The target is an archaeal ASCH domain-containing protein.

Target sequence: MKALSLKQPWADLIVQGKKIIETRKWRTNFRGEFYIHASKSFDKKNCESFGIKNPVTGALIGKVELVNVKEYKNKKEFDEDYRKHFAKNFVRYGYLLRNIKRINPVPYKGKLNFFEVKTKHLNSV

Starting minibinder sequence: SLEETLKILEKILEILHKMLDAVEKMQKENPSPELKEMLEIIEYMGGVVEGMMDEVEEMIENQ

Predicted complex (target, then binder):
Amino acid sequence: MKALSLKQPWADLIVQGKKIIETRKWRTNFRGEFYIHASKSFDKKNCESFGIKNPVTGALIGKVELVNVKEYKNKKEFDEDYRKHFAKNFVRYGYLLRNIKRINPVPYKGKLNFFEVKTKHLNSV
Amino acid sequence: SLEETLKILEKILEILHKMLDAVEKMQKENPSPELKEMLEIIEYMGGVVEGMMDEVEEMIENQ
Repeated sequence: MKALSLKQPWADLIVQGKKIIETRKWRTNFRGEFYIHASKSFDKKNCESFGIKNPVTGALIGKVELVNVKEYKNKKEFDEDYRKHFAKNFVRYGYLLRNIKRINPVPYKGKLNFFEVKTKHLNSV
Repeated sequence: SLEETLKILEKILEILHKMLDAVEKMQKENPSPELKEMLEIIEYMGGVVEGMMDEVEEMIENQ
């Protein structure tokens, strides 16, 4: 199963069901279930803004399904979805997420972009 | 400069999107393992370029 790495608090907002769009510059063709990985680095300022004092980092923290990719034509369209993605800087694409499942954190080293997780190291096989 | 680097990365990302569209069309019309592998490589490269753009943007903000 693939995973995608995000900084906290954005990873937590996904597994809480608050962030249902992940924003990216790349238009992926991938669809299906993937792990949310909380990266080792985190956004301290935004963690404080969302009341997250001790974010989980360097771990898999949930599963979601990428069901579609939305293309934003301009910043106006992008900002209309702010309550779904929480991003201020315009990017072209939003990955639409469904079927959110929190898991007990599993320490795991992150990589750039979607990466394969060895399921034998997890109870989720 | 960092700004020039970012503009180059933007162009590379545009090219990768065009390559993705072309190879996807070829795979739909005449599926092959080679075209599937090309799609995987293009997807990987797209993610790498995106990551590089994010890093360069952060460097510009920290000047």

Nothing was measured: all structures and effects on binding are a model's predictions.

The first candidate makes four changes in binder helix 2: I42→V, E50→L, E58→L and E61→L. I42 rests against target W26, while E50 lies along target R24 and K25, forming a salt bridge to R24 and a hydrogen bond to the K25 backbone. E58 and E61 only graze target K7 and N89, respectively. Predicted affinity decreases sharply from the starting design, and no reliable binding mode emerges. Losing the polar bonds of E50 may contribute, but the four effects cannot be separated.

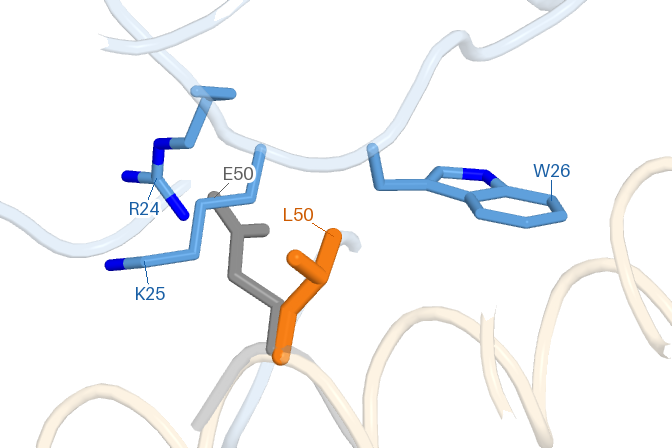
E50→L is overlaid on the earlier pose beside target R24, K25 and W26, with the old side chain gray, the new one orange and target residues blue. In every panel, a dashed line is a polar contact in that particular model; the description keeps to bonds found in a majority of the models.

The next candidate carries H17→F alone, in helix 1. The histidine touches target W26 and Y93 and hydrogen-bonds to the backbone of target R27. Predicted affinity is far lower, and the binder's placement becomes uncertain. Phenylalanine keeps a ring but lacks polar atoms; the contacts do not establish whether that causes the drop.

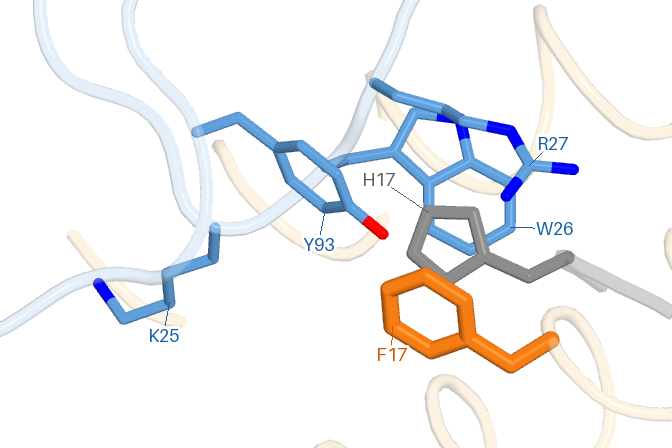
H17→F is shown with target K25, W26, R27 and Y93.

L16→F and E50→M alter a leucine that leans on target W26 and the glutamate beside target R24 and K25. This candidate is far inferior by the score and yields no dependable complex. Phenylalanine might crowd the tryptophan, and methionine cannot reproduce a carboxylate's bonds, but neither change is tested alone.

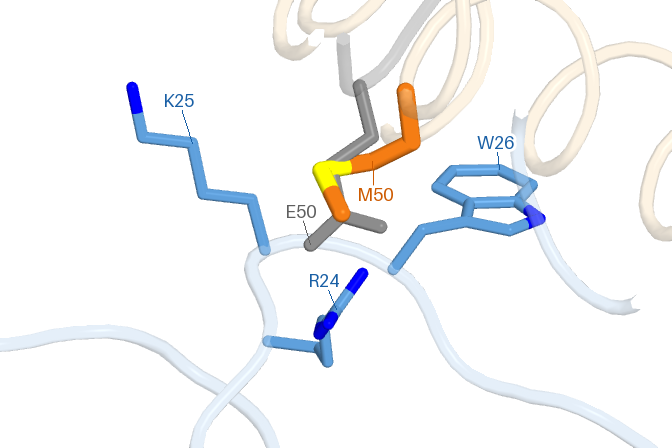
E50→M is shown with target R24, K25 and W26.

Another candidate pairs D21→Y with E58→D. D21 forms a salt bridge with target R27, whereas E58 hardly reaches target K7. Predicted affinity decreases greatly, with no well-defined pose. Removing the charge opposite R27 is a plausible cause, though the shorter acid at binder position 58 may also matter.

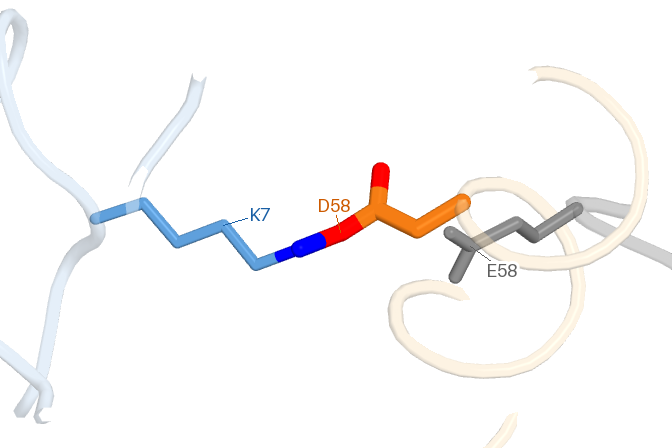
E58→D appears beside target K7.

L20→V, E43→T, E50→S and M53→Q come together. L20 contacts target W26 and N29, and E43 hydrogen-bonds to target W26, T28 and the N29 backbone. E50 and M53 both touch target K25, with E50 also pairing with R24. Predicted affinity is lower. V20 now meets target W26 and R27, and Q53 still touches K25, but S50 makes only glancing contacts and T43 bonds to W26 through its own backbone alone. Binder H17 gains contacts with target R92 and Y93, while binder I42 leaves W26. The thinner polar network on helix 2 probably outweighs the gains.

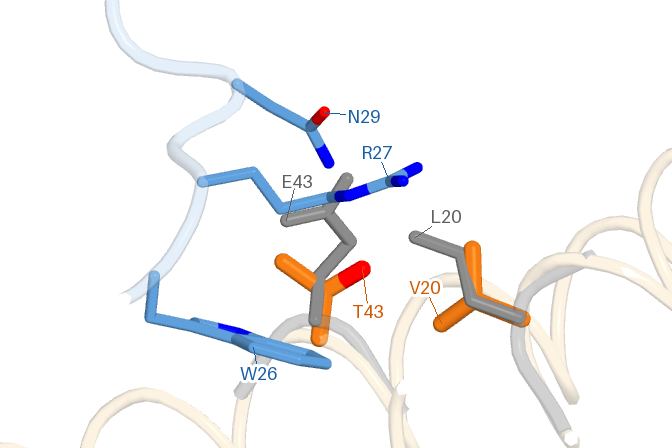
E43→T and L20→V appear with target W26, R27 and N29, the old binder overlaid on the new pose.

I42→A and E50→Q shorten a side chain lying on target W26 and neutralize the partner of target R24. Predicted affinity is much lower, and the model cannot place the binder with confidence. Reduced cover for the tryptophan, the missing charge or both could be responsible.

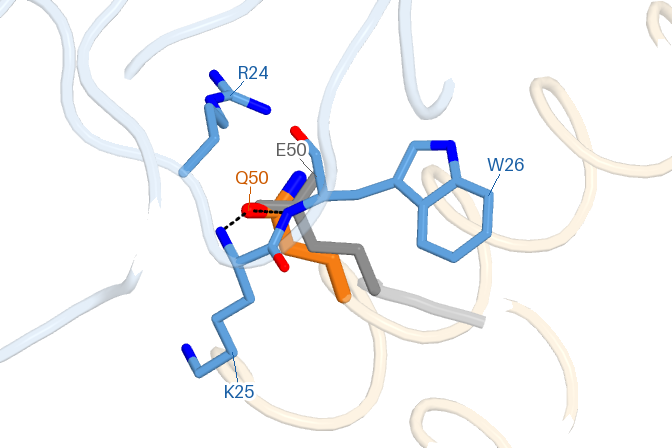
E50→Q is shown with target R24, K25 and W26.

The next changes are L13→Y, L16→Y, H17→N and G46→D. All four original residues border target W26, G46 only faintly; L13 also touches target K25, and H17 reaches target R27 and Y93. By the score this candidate is far inferior, and its pose is unresolved. Two tyrosines and an aspartate may put too much bulk and polarity around the tryptophan.

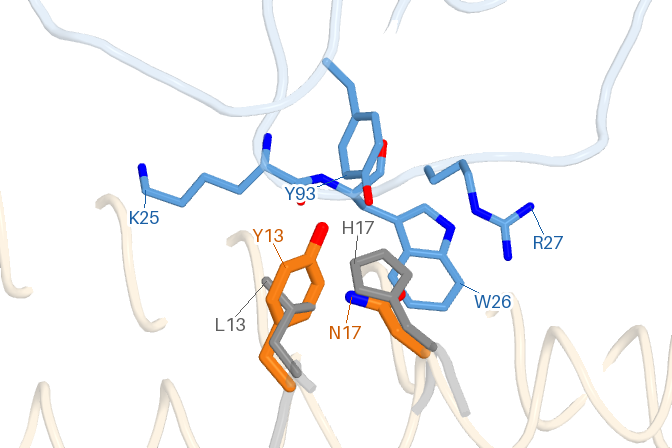
H17→N and L13→Y are overlaid on the earlier pose near target K25, W26, R27 and Y93.

L13→F by itself enlarges the helix 1 residue that sits against target K25 and W26. Predicted affinity decreases, so the starting design remains the running best. F13 keeps both contacts, but binder E50 loses its salt bridge to target R24, and binder M53 parts from target K25. The larger ring may disturb the fit of the neighboring helix.

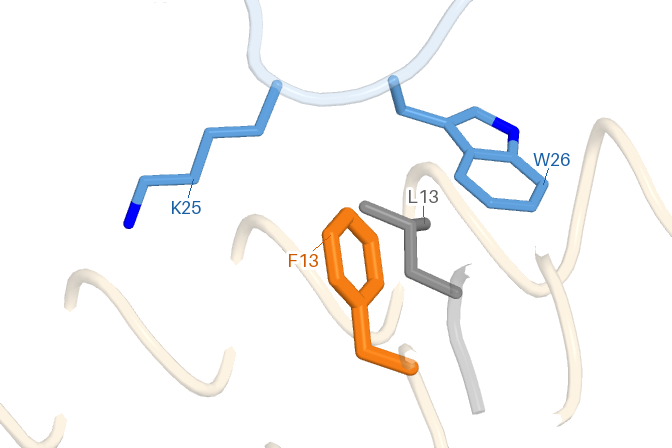
L13→F appears beside target K25 and W26.

E43→D removes one methylene from the helix 2 acid that touches and hydrogen-bonds to target W26, T28 and N29. Predicted affinity increases greatly, and this candidate becomes the running best. D43 retains those hydrogen bonds, adds one to the backbone of target F30, and bonds to W26 through its own backbone as well. Binder E50 gains a bond to the W26 backbone and gives up its salt bridge with target R24, so that pairing appears dispensable. The shorter acid probably lets the helix settle closer to the target loop while keeping the carboxylate that threonine lacks.

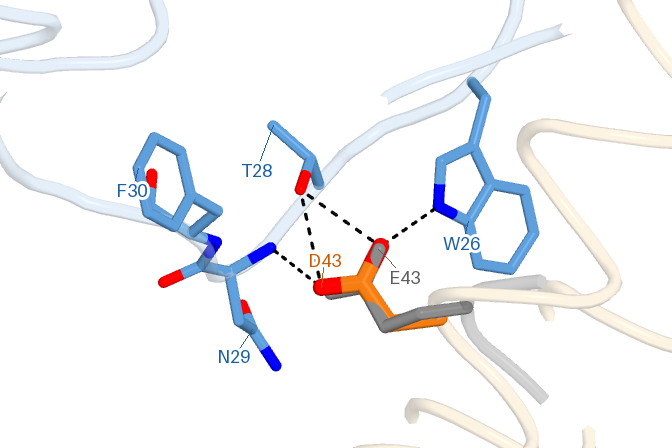
E43→D is shown with target W26, T28, N29 and F30.

On this background, L13→F is combined with G51→E. L13 contacts target K25 and W26, while G51 in helix 2 only brushes target L112. Predicted affinity is higher, and both changes enter the running best. E51 forms a salt bridge with target R24, lies against L112 and hydrogen-bonds to the backbone of target N113. F13 keeps the leucine's partners. Binder H17 loses its bond to target R27, and binder E50 and M53 lose packing against target W26 and K25, respectively. The new contacts and the earlier result for L13→F suggest that E51 supplies the gain, although it is never tested alone.

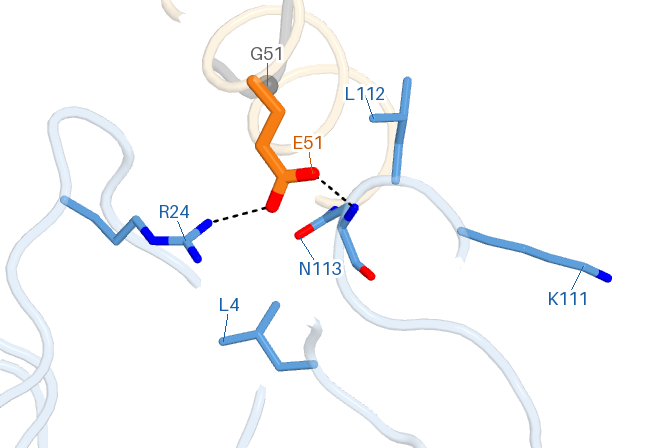
G51→E appears among target L4, R24, K111, L112 and N113.

I42→V trims a binder side chain that touches target W26. Predicted affinity is essentially unchanged, and the change is not kept. Valine still reaches the tryptophan, suggesting that the extra carbon of isoleucine adds little here.

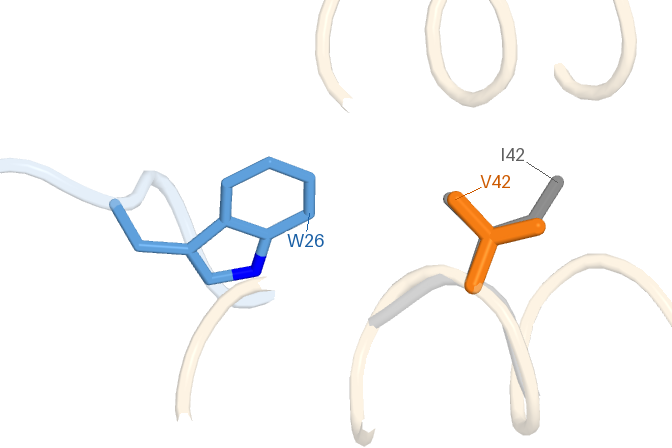
I42→V is shown beside target W26.

H17→W and V48→F put large aromatic groups at positions contacting target W26 and L112, respectively. The candidate is about level with the running best by the score and is not adopted. W17 spreads across target W26, R27 and Y93, and F48 stays on L112, but binder D21 loses its salt bridge to R27. These effects may cancel. The tolerance of tryptophan argues against size alone as the explanation for H17→F.

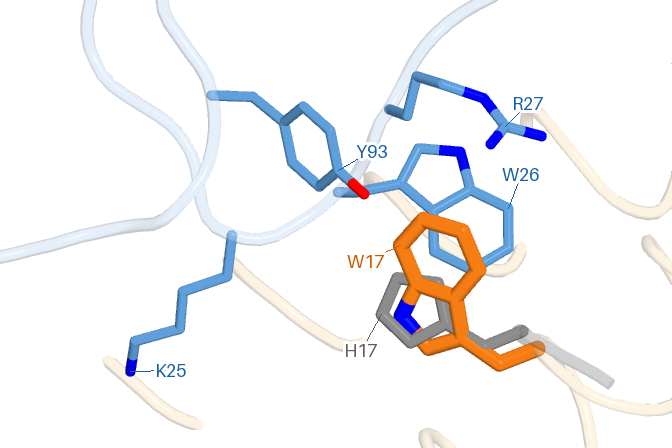
H17→W appears with target K25, W26, R27 and Y93.

Another candidate combines F13→T, H17→V, E24→A and E55→Q. F13 touches target K25 and W26, and H17 also meets W26. E24 forms a salt bridge with target R27 and a hydrogen bond with N29, while E55 skims target L112. Predicted affinity decreases steeply. T13 and V17 scarcely reach W26, A24 has no consistent partner, and Q55 stays peripheral. Binder D43 and E50 gain some packing, but it apparently cannot offset the lost contacts of helix 1.

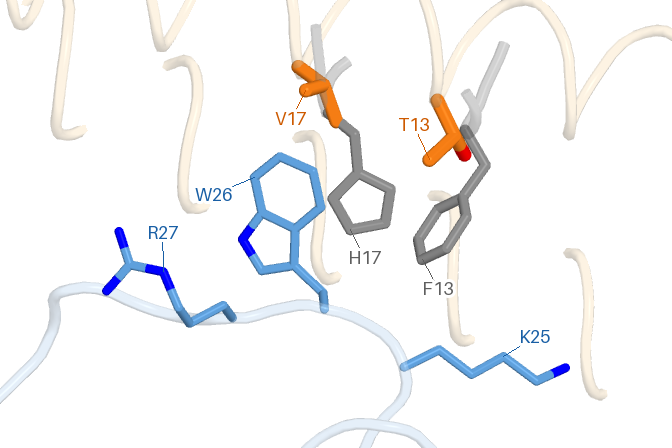
H17→V and F13→T are shown with target K25, W26 and R27.

F13→L, Y44→L, G47→M and E50→K are tried together. F13 lies on target K25 and W26, the Y44 backbone bonds to target N113, and G47 lightly contacts W26 and N113. E50 rests along target R24 and K25 and bonds to the K25 and W26 backbone. The result is far inferior by the score, with no trustworthy pose. Lysine brings positive charge beside two basic target residues, and methionine may not fit where glycine does; either could disrupt the interface.

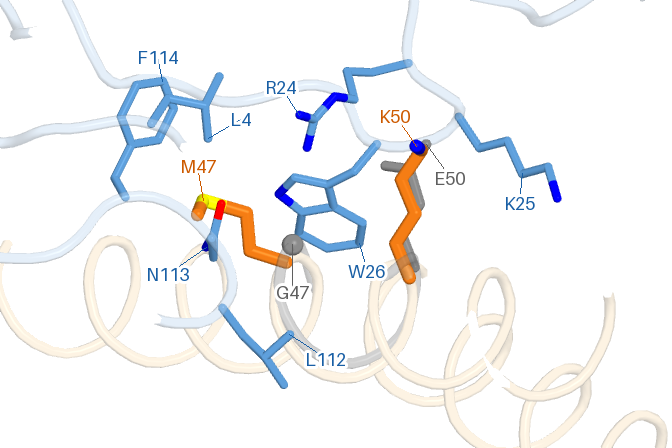
E50→K and G47→M are overlaid on the earlier pose near target R24, K25, W26, L112 and N113.

G46→V and G47→F add side chains to helix 2 where both glycines just reach target W26, and G47 also target N113. Predicted affinity is far lower, and no binding mode is confidently assigned. The glycines probably matter for the room they leave, which allows the helix to approach the target loops.

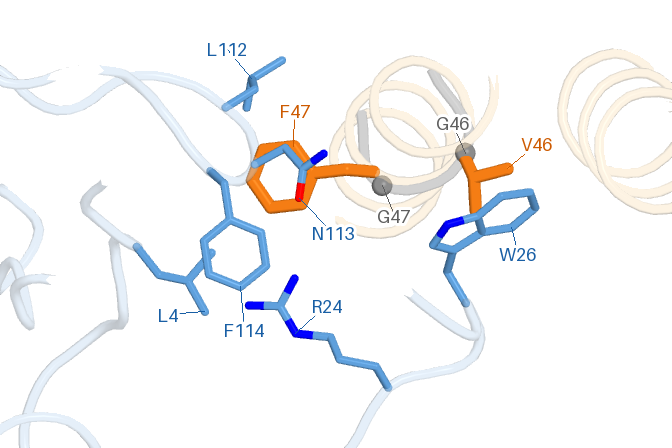
G47→F and G46→V are overlaid on the earlier pose near target L4, R24, W26, L112, N113 and F114.

The next candidate carries H17→E, L20→F, I42→V and Y44→N. H17, L20 and I42 all touch target W26, and the Y44 backbone bonds to target N113. Predicted affinity increases, and all four changes are kept. F20 spans target W26, R27 and N29, E17 stays against W26, and V42 now only grazes it. N44 preserves the backbone bond, and binder E51 gains packing on N113. The broader contact of F20 and an added acid near a basic loop may both help, but no single change can be credited.

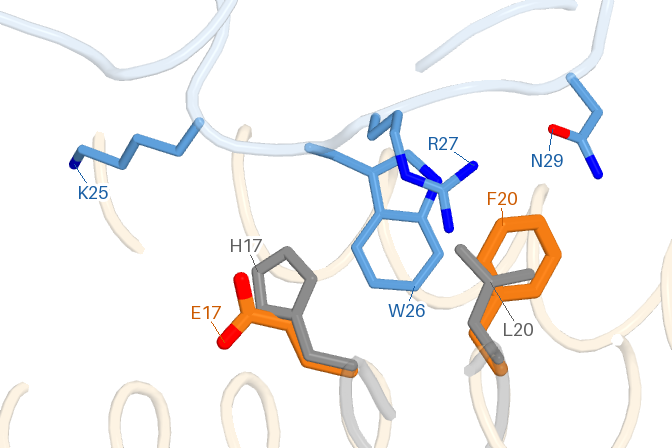
L20→F and H17→E appear with target K25, W26, R27 and N29.

This candidate is the overall best, with a confidently modelled interface and far higher predicted affinity than the starting design. It carries L13→F, H17→E, L20→F, I42→V, E43→D, Y44→N and G51→E.

Final sequence: SLEETLKILEKIFEILEKMFDAVEKMQKENPSPELKEMLEIVDNMGGVVEEMMDEVEEMIENQ

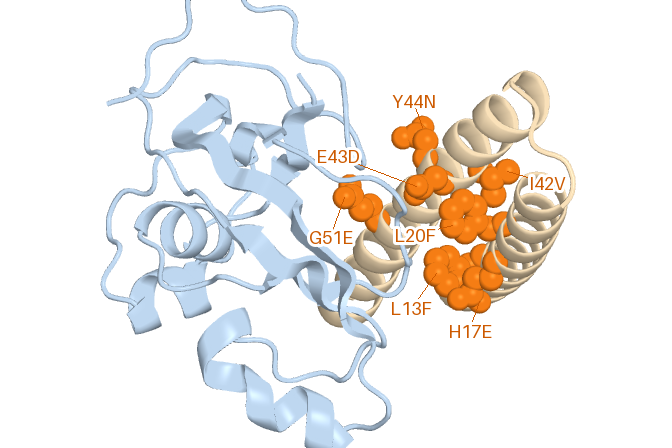
The whole final complex shows the target in pale blue and the binder in pale orange, with side chains that differ from the start as orange spheres.

The predictions favor a binder that surrounds target W26 with hydrophobic side chains at positions 13, 16 and 20, and that bonds to the same target loop through a short acid at position 43, the best-supported single change. They also favor acids facing the target's basic residues: binder D21 and E24 toward R27, E51 toward R24, D54 and E57 toward K25, and E58 toward K7. Binder E50 engages the backbone of target K25 and W26, while binder positions 44, 48 and 51 hold the target's L112–N113 loop. Binder position 42 accepts valine or isoleucine, and position 17 accepts glutamate or tryptophan in the combinations tried, though phenylalanine alone fares poorly. Judging from candidates with several changes at once, the predictions disfavor replacing binder G46 and G47, removing the acid at position 21 or 50, and shrinking the helix 1 side chains that cover target W26.